# Side-chain swaps in a nanobody against an ArnR1-like protein

The target is an ArnR1-like winged helix-turn-helix domain-containing protein.

Target sequence: MLTELDKAVLFTIYKRANKSKKAHFSIEFICKGFPTNQHGFIKRSVEKLRKIGLLYIKPHPSGRSYGLTDEGWELARKLEEKCKTKL

Starting nanobody, numbered sequentially along the chain: QVQLVESGGGLVQAGGSLRLSCAASGSISSISVMGWYRQAPGKQRELVAVITNLGVKIYADSVEGRSTISSDNAKNTVYLQLSSLKPEDTAVYYCNARDPNRGYYPGEDGYWGQGTQVTVSS

In silico complex, binder last:
């Protein structure tokens, strides 16, 4: 099951990708915008999302980058739609 | 080395139901997502339904509410129950499995079955 934090992390990546399915971001960039005391939880959430196939890793000489898989993209889109429909 | 074997496709009347099965074998311990995509003539392949190794289920809008994806871990098999079938559901349905440890693979990676034809007559 995905926690509310997992959904928030997935959605943050989705919004920052700005409709670019090839966008990818460092863990530091993903943590940006969350309180510093939550960064450990964000990092664990990112690894969880990767392990279940919603994020992929792009290796880079300076570190790992994370992007949305097709499945991650579709889930984030559906979360956005359900949020708008509730209002 | 993962092999995927689909079954359950065929010809069915509109309003009917089908259950698709996909059995996985080989080096499957790292597979994190399994499910189905479909491709109708003249259209791009699209996600239908997938299930993750933590039981998260994701459905395309076009089948949500009339499909159920499930897994039997003892058999390494994933099922897709389709009901209230429409002629628009006519397509080749492909089983797909993904390993998250294979690096950068946006949209084109993983293992694919040979596909099973589903034809819905009106």
């Amino acid at each position: 099951m995905l926690t509310e934090l997992d959904k928030a992390v997935l959605f943050t990546i989705y919004k920052r990708a700005n409709k670019s399915k090839k966008a990818h971001f460092s863990i530091e960039f993903i943590c940006k915008g969350f309180p510093t005391n939550q960064h450990g939880f964000i990092k664990r959430s990112v690894e969880k999302l990767r392990k279940i196939g919603l994020l992929y890793i792009k290796p880079h000489p300076s570190g790992r980058s994370y992007g949305l898989t097709d499945e991650g993209w579709e889930l984030a889109r559906k979360l956005e739609e359900k949020c708008k429909t509730k209002l | 080395q993962v092999q995927l074997v689909e079954s359950g496709g065929g010809l069915v009347q509109a309003g009917g139901s089908l259950r698709l099965s996909c059995a996985a074998s080989g080096s499957i311990s790292s597979i994190s997502v399994m499910g189905w995509y479909r491709q109708a003539p003249g259209k791009q392949r699209e996600l239908v339904a997938v299930i993750t190794n933590l039981g998260v289920k994701i459905y395309a809008d076009s089948v949500e509410g009339r499909s159920t994806i499930s897994s039997d871990n003892a058999k390494n098999t994933v099922y897709l129950q389709l009901s209230s079938l429409k002629p628009e559901d006519t397509a080749v349905y492909y089983c797909n499995a993904r390993d998250p440890n294979r690096g950068y693979y946006p949209g084109e990676d993983g293992y694919w079955g040979q596909g099973t034809q589903v034809t819905v007559s009106s």

All structures and binding effects described here are computed predictions, and none was measured in an experiment.

## Round 1: Asn101Asp

The Asn101Asp variant was predicted to bind better than the starting design and became the best design so far. In the binder's CDR3, Asn101 had made a hydrogen bond to target Arg50. Aspartate, similar in shape but negatively charged, turned this into a salt bridge, which probably explains the gain. Binder Pro106 also settled against target Tyr56.

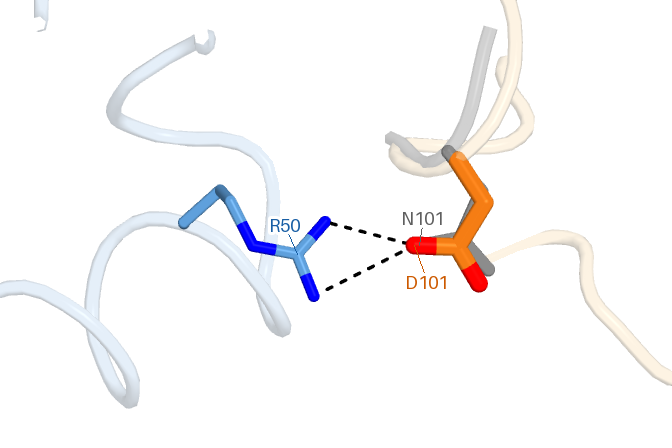
Asn101Asp beside target Arg50, with the old side chain gray, the new one orange and target residues blue. Here and below, any dashes link polar atoms that lie close in one sampled model; the text counts only contacts that most of the models share.

## Round 2: Asn53Tyr

Asn53Tyr sent predicted affinity down from the best design so far and was dropped. In CDR2, Asn53 had only grazed target Lys51 and Ile52. The tyrosine packed against Ile52, but binder Ser32 lost its own contact there, so the ring may have crowded out a neighbor.

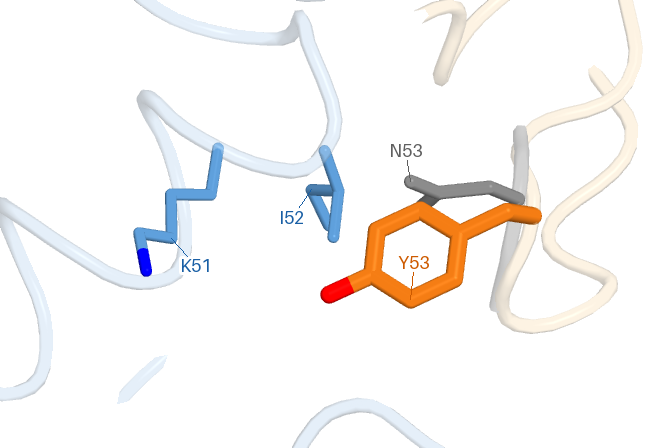
Asn53Tyr with target Lys51 and Ile52.

## Round 3: Leu54Met

The predicted effect of Leu54Met was weaker binding, so leucine stayed. This CDR2 residue had rested on target Ile52, and the longer methionine also reached target Met1 and Lys48. Elsewhere, binder Pro106 came away from target Tyr56. The added reach brought no benefit, though the contacts do not clearly explain the decline.

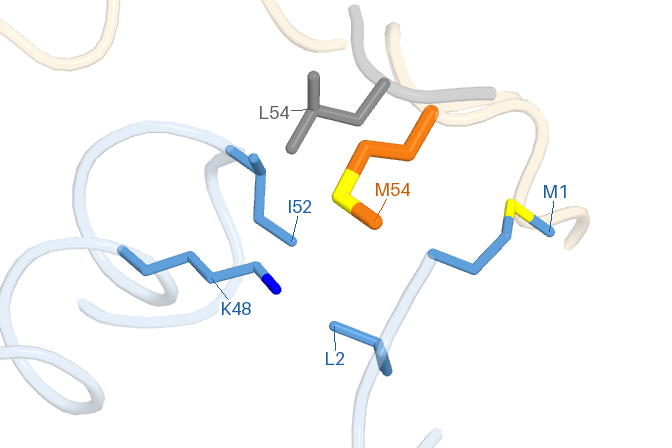
Leu54Met with target Met1, Leu2, Lys48 and Ile52.

## Round 4: Thr52Lys/Asn53Tyr

With Thr52Lys/Asn53Tyr, predicted affinity fell far below that of the best design so far, and the pair was discarded. Both original CDR2 residues had lightly touched target Ile52, but the variant could not be placed reliably on the target. Asn53Tyr alone had been less damaging, which points to the long, charged lysine or to the combination.

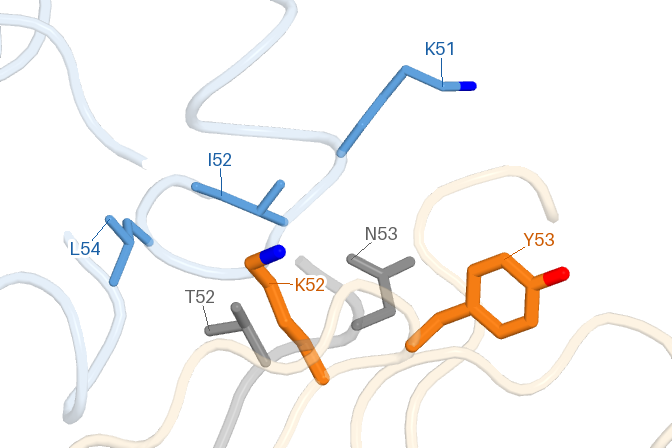
Thr52Lys/Asn53Tyr with target Lys51, Ile52 and Leu54.

## Round 5: Val33Leu/Tyr104Gly

Val33Leu/Tyr104Gly was modelled as binding better than the best design so far, and both swaps were carried forward. In CDR1, leucine packed against target Gly53 and Glu71, as valine had. In CDR3, glycine gave up the tyrosine's packing on target Tyr56 and Thr69 and its hydrogen bond to the backbone of target Asp70. Binder Asn53 gained packing on target Ile52, while binder Ser32 lost a hydrogen bond to the backbone of target Lys51.

Leucine's extra carbon may have filled its site better, but this round alone could not separate the two swaps.

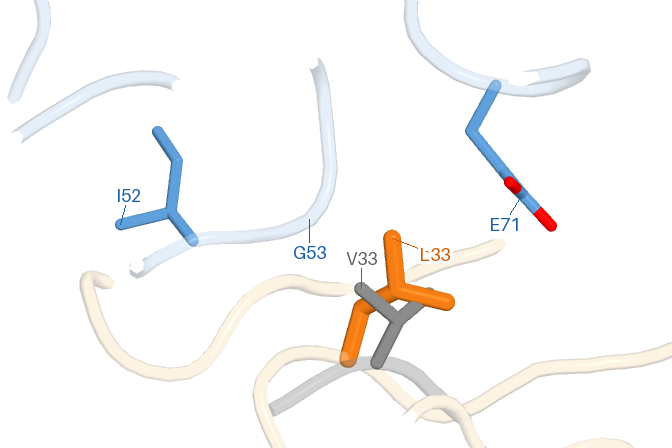
Val33Leu with target Ile52, Gly53 and Glu71.

## Round 6: Ser32Trp/Thr52Trp

Ser32Trp/Thr52Trp drove predicted affinity sharply down and was not kept. Both small residues, one in CDR1 and one in CDR2, had packed against target Ile52. With two tryptophans, no dependable binding arrangement emerged. There was probably too little room for the rings, although neither can be blamed individually.

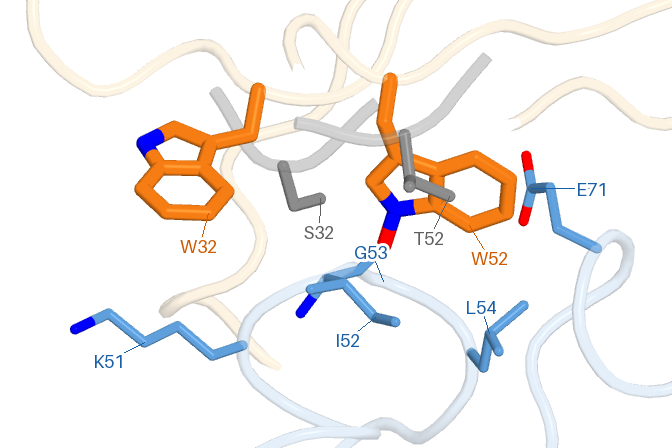
Ser32Trp/Thr52Trp with target Lys51, Ile52, Gly53, Leu54 and Glu71.

## Round 7: Leu33Ser/Tyr105Pro

Leu33Ser/Tyr105Pro was expected to weaken binding, leaving the best design so far unchanged. Serine traded leucine's packing on target Gly53 and Glu71 for a hydrogen bond to Glu71. In CDR3, proline kept the tyrosine's contact with target Tyr56 and added target Lys22.

Other residues changed partners too: binder Tyr37 moved its hydrogen bond from target Glu71 to Asp70, and binder Pro106 went from target Tyr56 to Trp73. Either swap could have caused the loss.

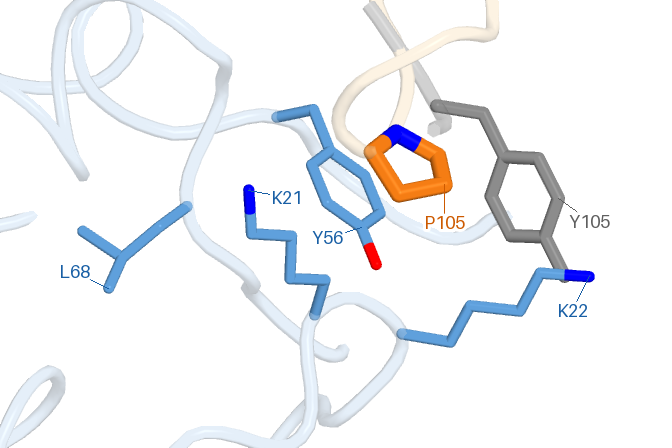
Tyr105Pro with target Lys21, Lys22, Tyr56 and Leu68.

## Round 8: Leu33Ala

Leu33Ala greatly lowered computed affinity relative to the best design so far and was rejected. Where leucine had packed against target Gly53 and Glu71, alanine merely brushed target Ile52 and Glu71. Binder framework residues Tyr37 and Leu47 gained contact with target Asp70, but this apparently could not make up for the space left by the shorter side chain.

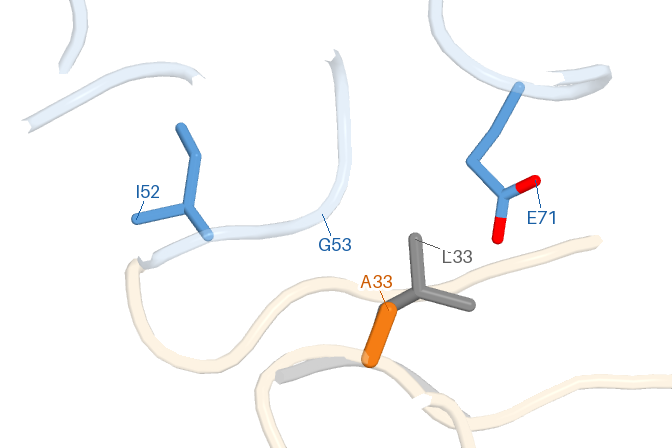
Leu33Ala with target Ile52, Gly53 and Glu71.

## Round 9: Thr52Tyr/Leu54Gln

The Thr52Tyr/Leu54Gln variant performed far worse in prediction than the best design so far and was set aside. Binder Thr52 had packed on target Ile52, and binder Leu54 on target Lys48 and Ile52. The variant's position on the target was too uncertain to read new contacts. Added bulk at 52 and lost hydrophobic character at 54 are both plausible causes.

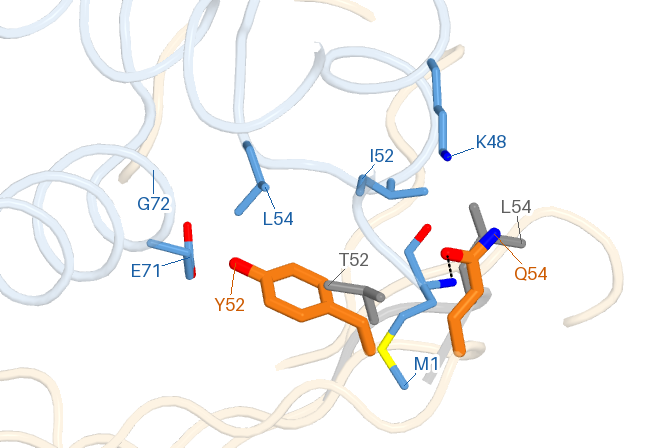
Thr52Tyr/Leu54Gln with target Met1, Lys48, Ile52, Leu54, Glu71 and Gly72.

## Round 10: Leu33Val

Leu33Val, a return to the starting residue, took predicted affinity steeply down, so leucine remained. Valine still packed against target Gly53 and Glu71. However, binder Pro100 lost its backbone hydrogen bond to target Arg50, and binder Arg98 exchanged packing on target Thr69 for a salt bridge with Asp70.

This isolated one half of round 5: with Gly104 in place, leucine mattered a great deal. Its greater length may have helped seat CDR3 as well as filling its own site.

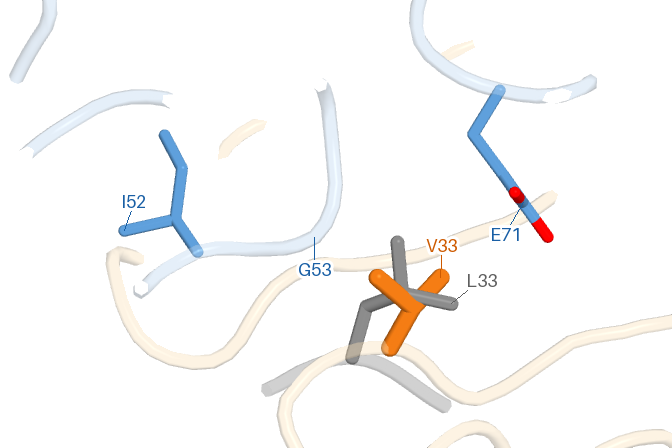
Leu33Val with target Ile52, Gly53 and Glu71.

## Round 11: Leu54Val

Leu54Val was predicted to make binding neither stronger nor weaker, and it was not adopted. Valine kept the contact with target Ile52 but no longer reached target Lys48. Together with the methionine result, this suggests that covering Ile52 mattered more here than touching additional residues.

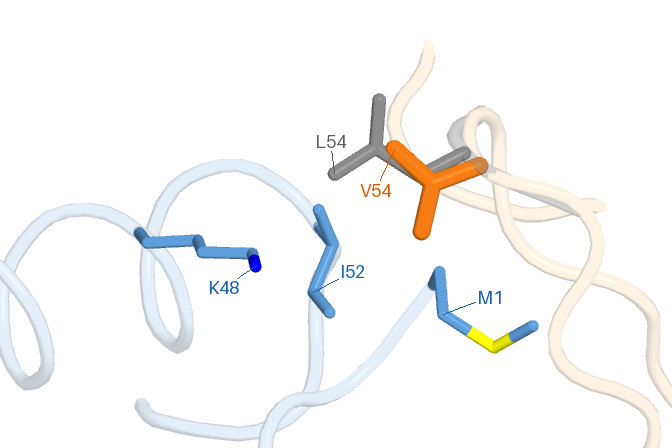
Leu54Val with target Met1, Lys48 and Ile52.

## Round 12: Ser32Ala

Ser32Ala raised predicted affinity, and the variant became the best design so far. Both serine and alanine packed against target Ile52, so the contacts alone do not explain the gain. The serine had lost its hydrogen bond to the target in round 5, and a plain methyl group may have suited the nonpolar isoleucine better than a hydroxyl did.

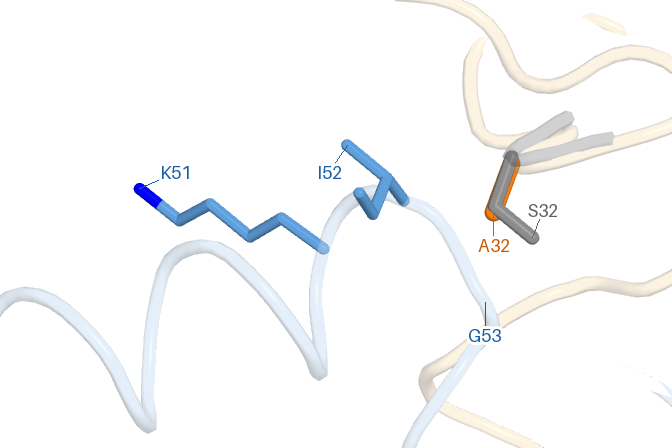
Ser32Ala with target Lys51, Ile52 and Gly53.

## Round 13: Thr52Met/Asn53Val

Thr52Met/Asn53Val was modelled as binding far worse than the best design so far and was dropped. Methionine extended threonine's contact with target Ile52 to target Leu54 and Glu71, and binder Leu54 gained a backbone hydrogen bond with target Met1. Valine, however, lost the asparagine's hydrogen bond to the backbone of target Lys51 and scarcely touched Ile52. Either that loss or crowding by methionine could have outweighed the new contacts.

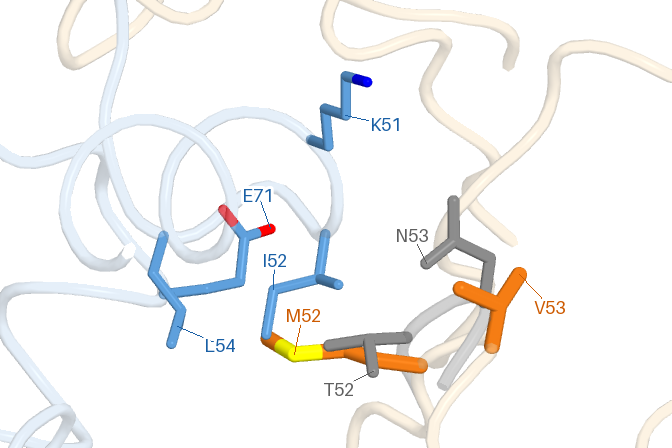
Thr52Met/Asn53Val with target Lys51, Ile52, Leu54 and Glu71.

## Round 14: Leu33Arg/Gly103Tyr

Predicted affinity went down with Leu33Arg/Gly103Tyr, and neither swap was kept. Arginine formed a salt bridge with target Glu71 but gave up leucine's contact with target Gly53. In CDR3, where glycine had only skimmed target Tyr56, tyrosine packed on target Ile57, Lys58 and Pro59.

Meanwhile, binder Asn53 lost its hold on target Lys51 and Ile52, and binder Tyr37 switched its hydrogen bond from target Glu71 to Asp70. The new contacts seem to have come at the expense of established ones, with each swap's share unknown.

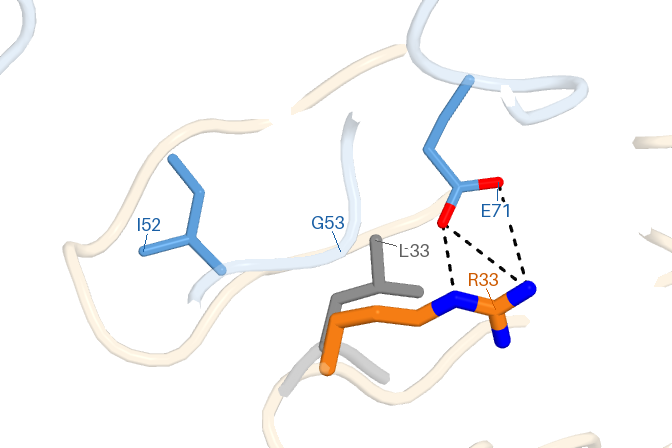
Leu33Arg with target Ile52, Gly53 and Glu71.

## Round 15: Gly104Asp

The expected effect of Gly104Asp on binding was neutral, so glycine stayed. It had made only glancing contact with target Tyr56 and Thr69. Aspartate touched target Pro59 without forming a salt bridge, and binder Pro106 lost contact with target Lys21. Unlike the aspartate at binder position 101, this one found no charged partner.

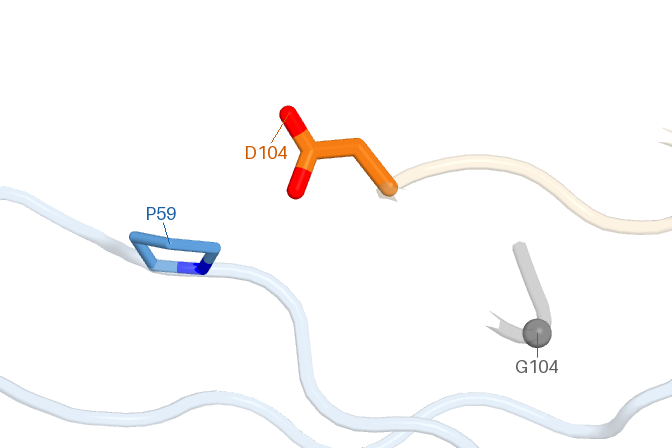
Gly104Asp with target Pro59, the old binder laid onto the new pose.

## Round 16: Tyr105His

Tyr105His left computed affinity about level with the best design so far and was not carried forward. The smaller ring still packed against target Tyr56 but lost target Lys22, suggesting that the lysine contact contributed little.

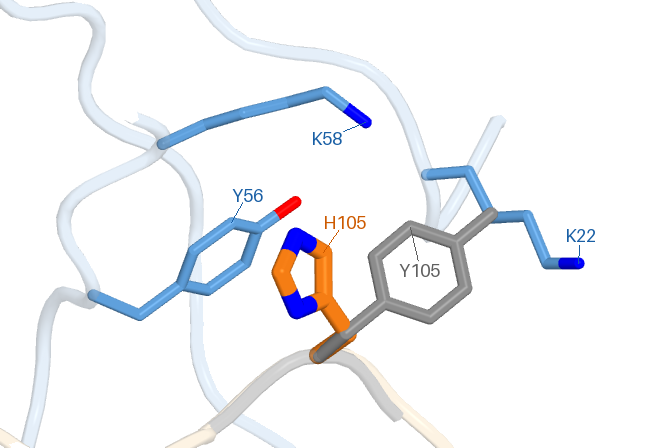
Tyr105His with target Lys22, Tyr56 and Lys58.

## The final design

The best design overall came from round 12 and carried Ser32Ala/Val33Leu/Asn101Asp/Tyr104Gly. It was predicted to bind far better than the starting nanobody, with a confidently modelled interface.

Final sequence: QVQLVESGGGLVQAGGSLRLSCAASGSISSIALMGWYRQAPGKQRELVAVITNLGVKIYADSVEGRSTISSDNAKNTVYLQLSSLKPEDTAVYYCNARDPDRGGYPGEDGYWGQGTQVTVSS

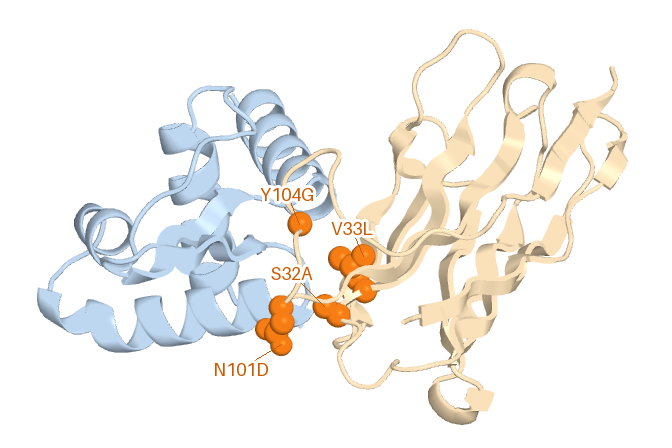
The whole final complex, with the target pale blue, the binder pale orange and side chains that differ from the start as orange spheres.

## What this target wants from a binder

The predictions favored a close, compact fit around Ile52, on one of the target's helices. On the binder, that meant alanine at 32, threonine at 52, asparagine at 53 bonding to the backbone of target Lys51, and a branched hydrophobic residue, leucine or valine, at 54. They also favored leucine at binder position 33, against target Gly53 and Glu71, and aspartate at 101, facing target Arg50.

Binder Tyr37, Leu47, Val50, Ile58 and Arg98 surrounded target Glu71, while binder Asp61 and Glu64 formed salt bridges with target Lys78. None was swapped, so their importance rests on the modelled contacts alone. Binder positions 104 and 105 were more forgiving, accepting aspartate and histidine respectively.

The predictions argued against shortening binder Leu33 and against bulk near target Ile52. Every variant with a larger residue at binder position 52 fared far worse, though each carried a second swap. Extra contacts were seldom rewarded when established ones were lost in exchange.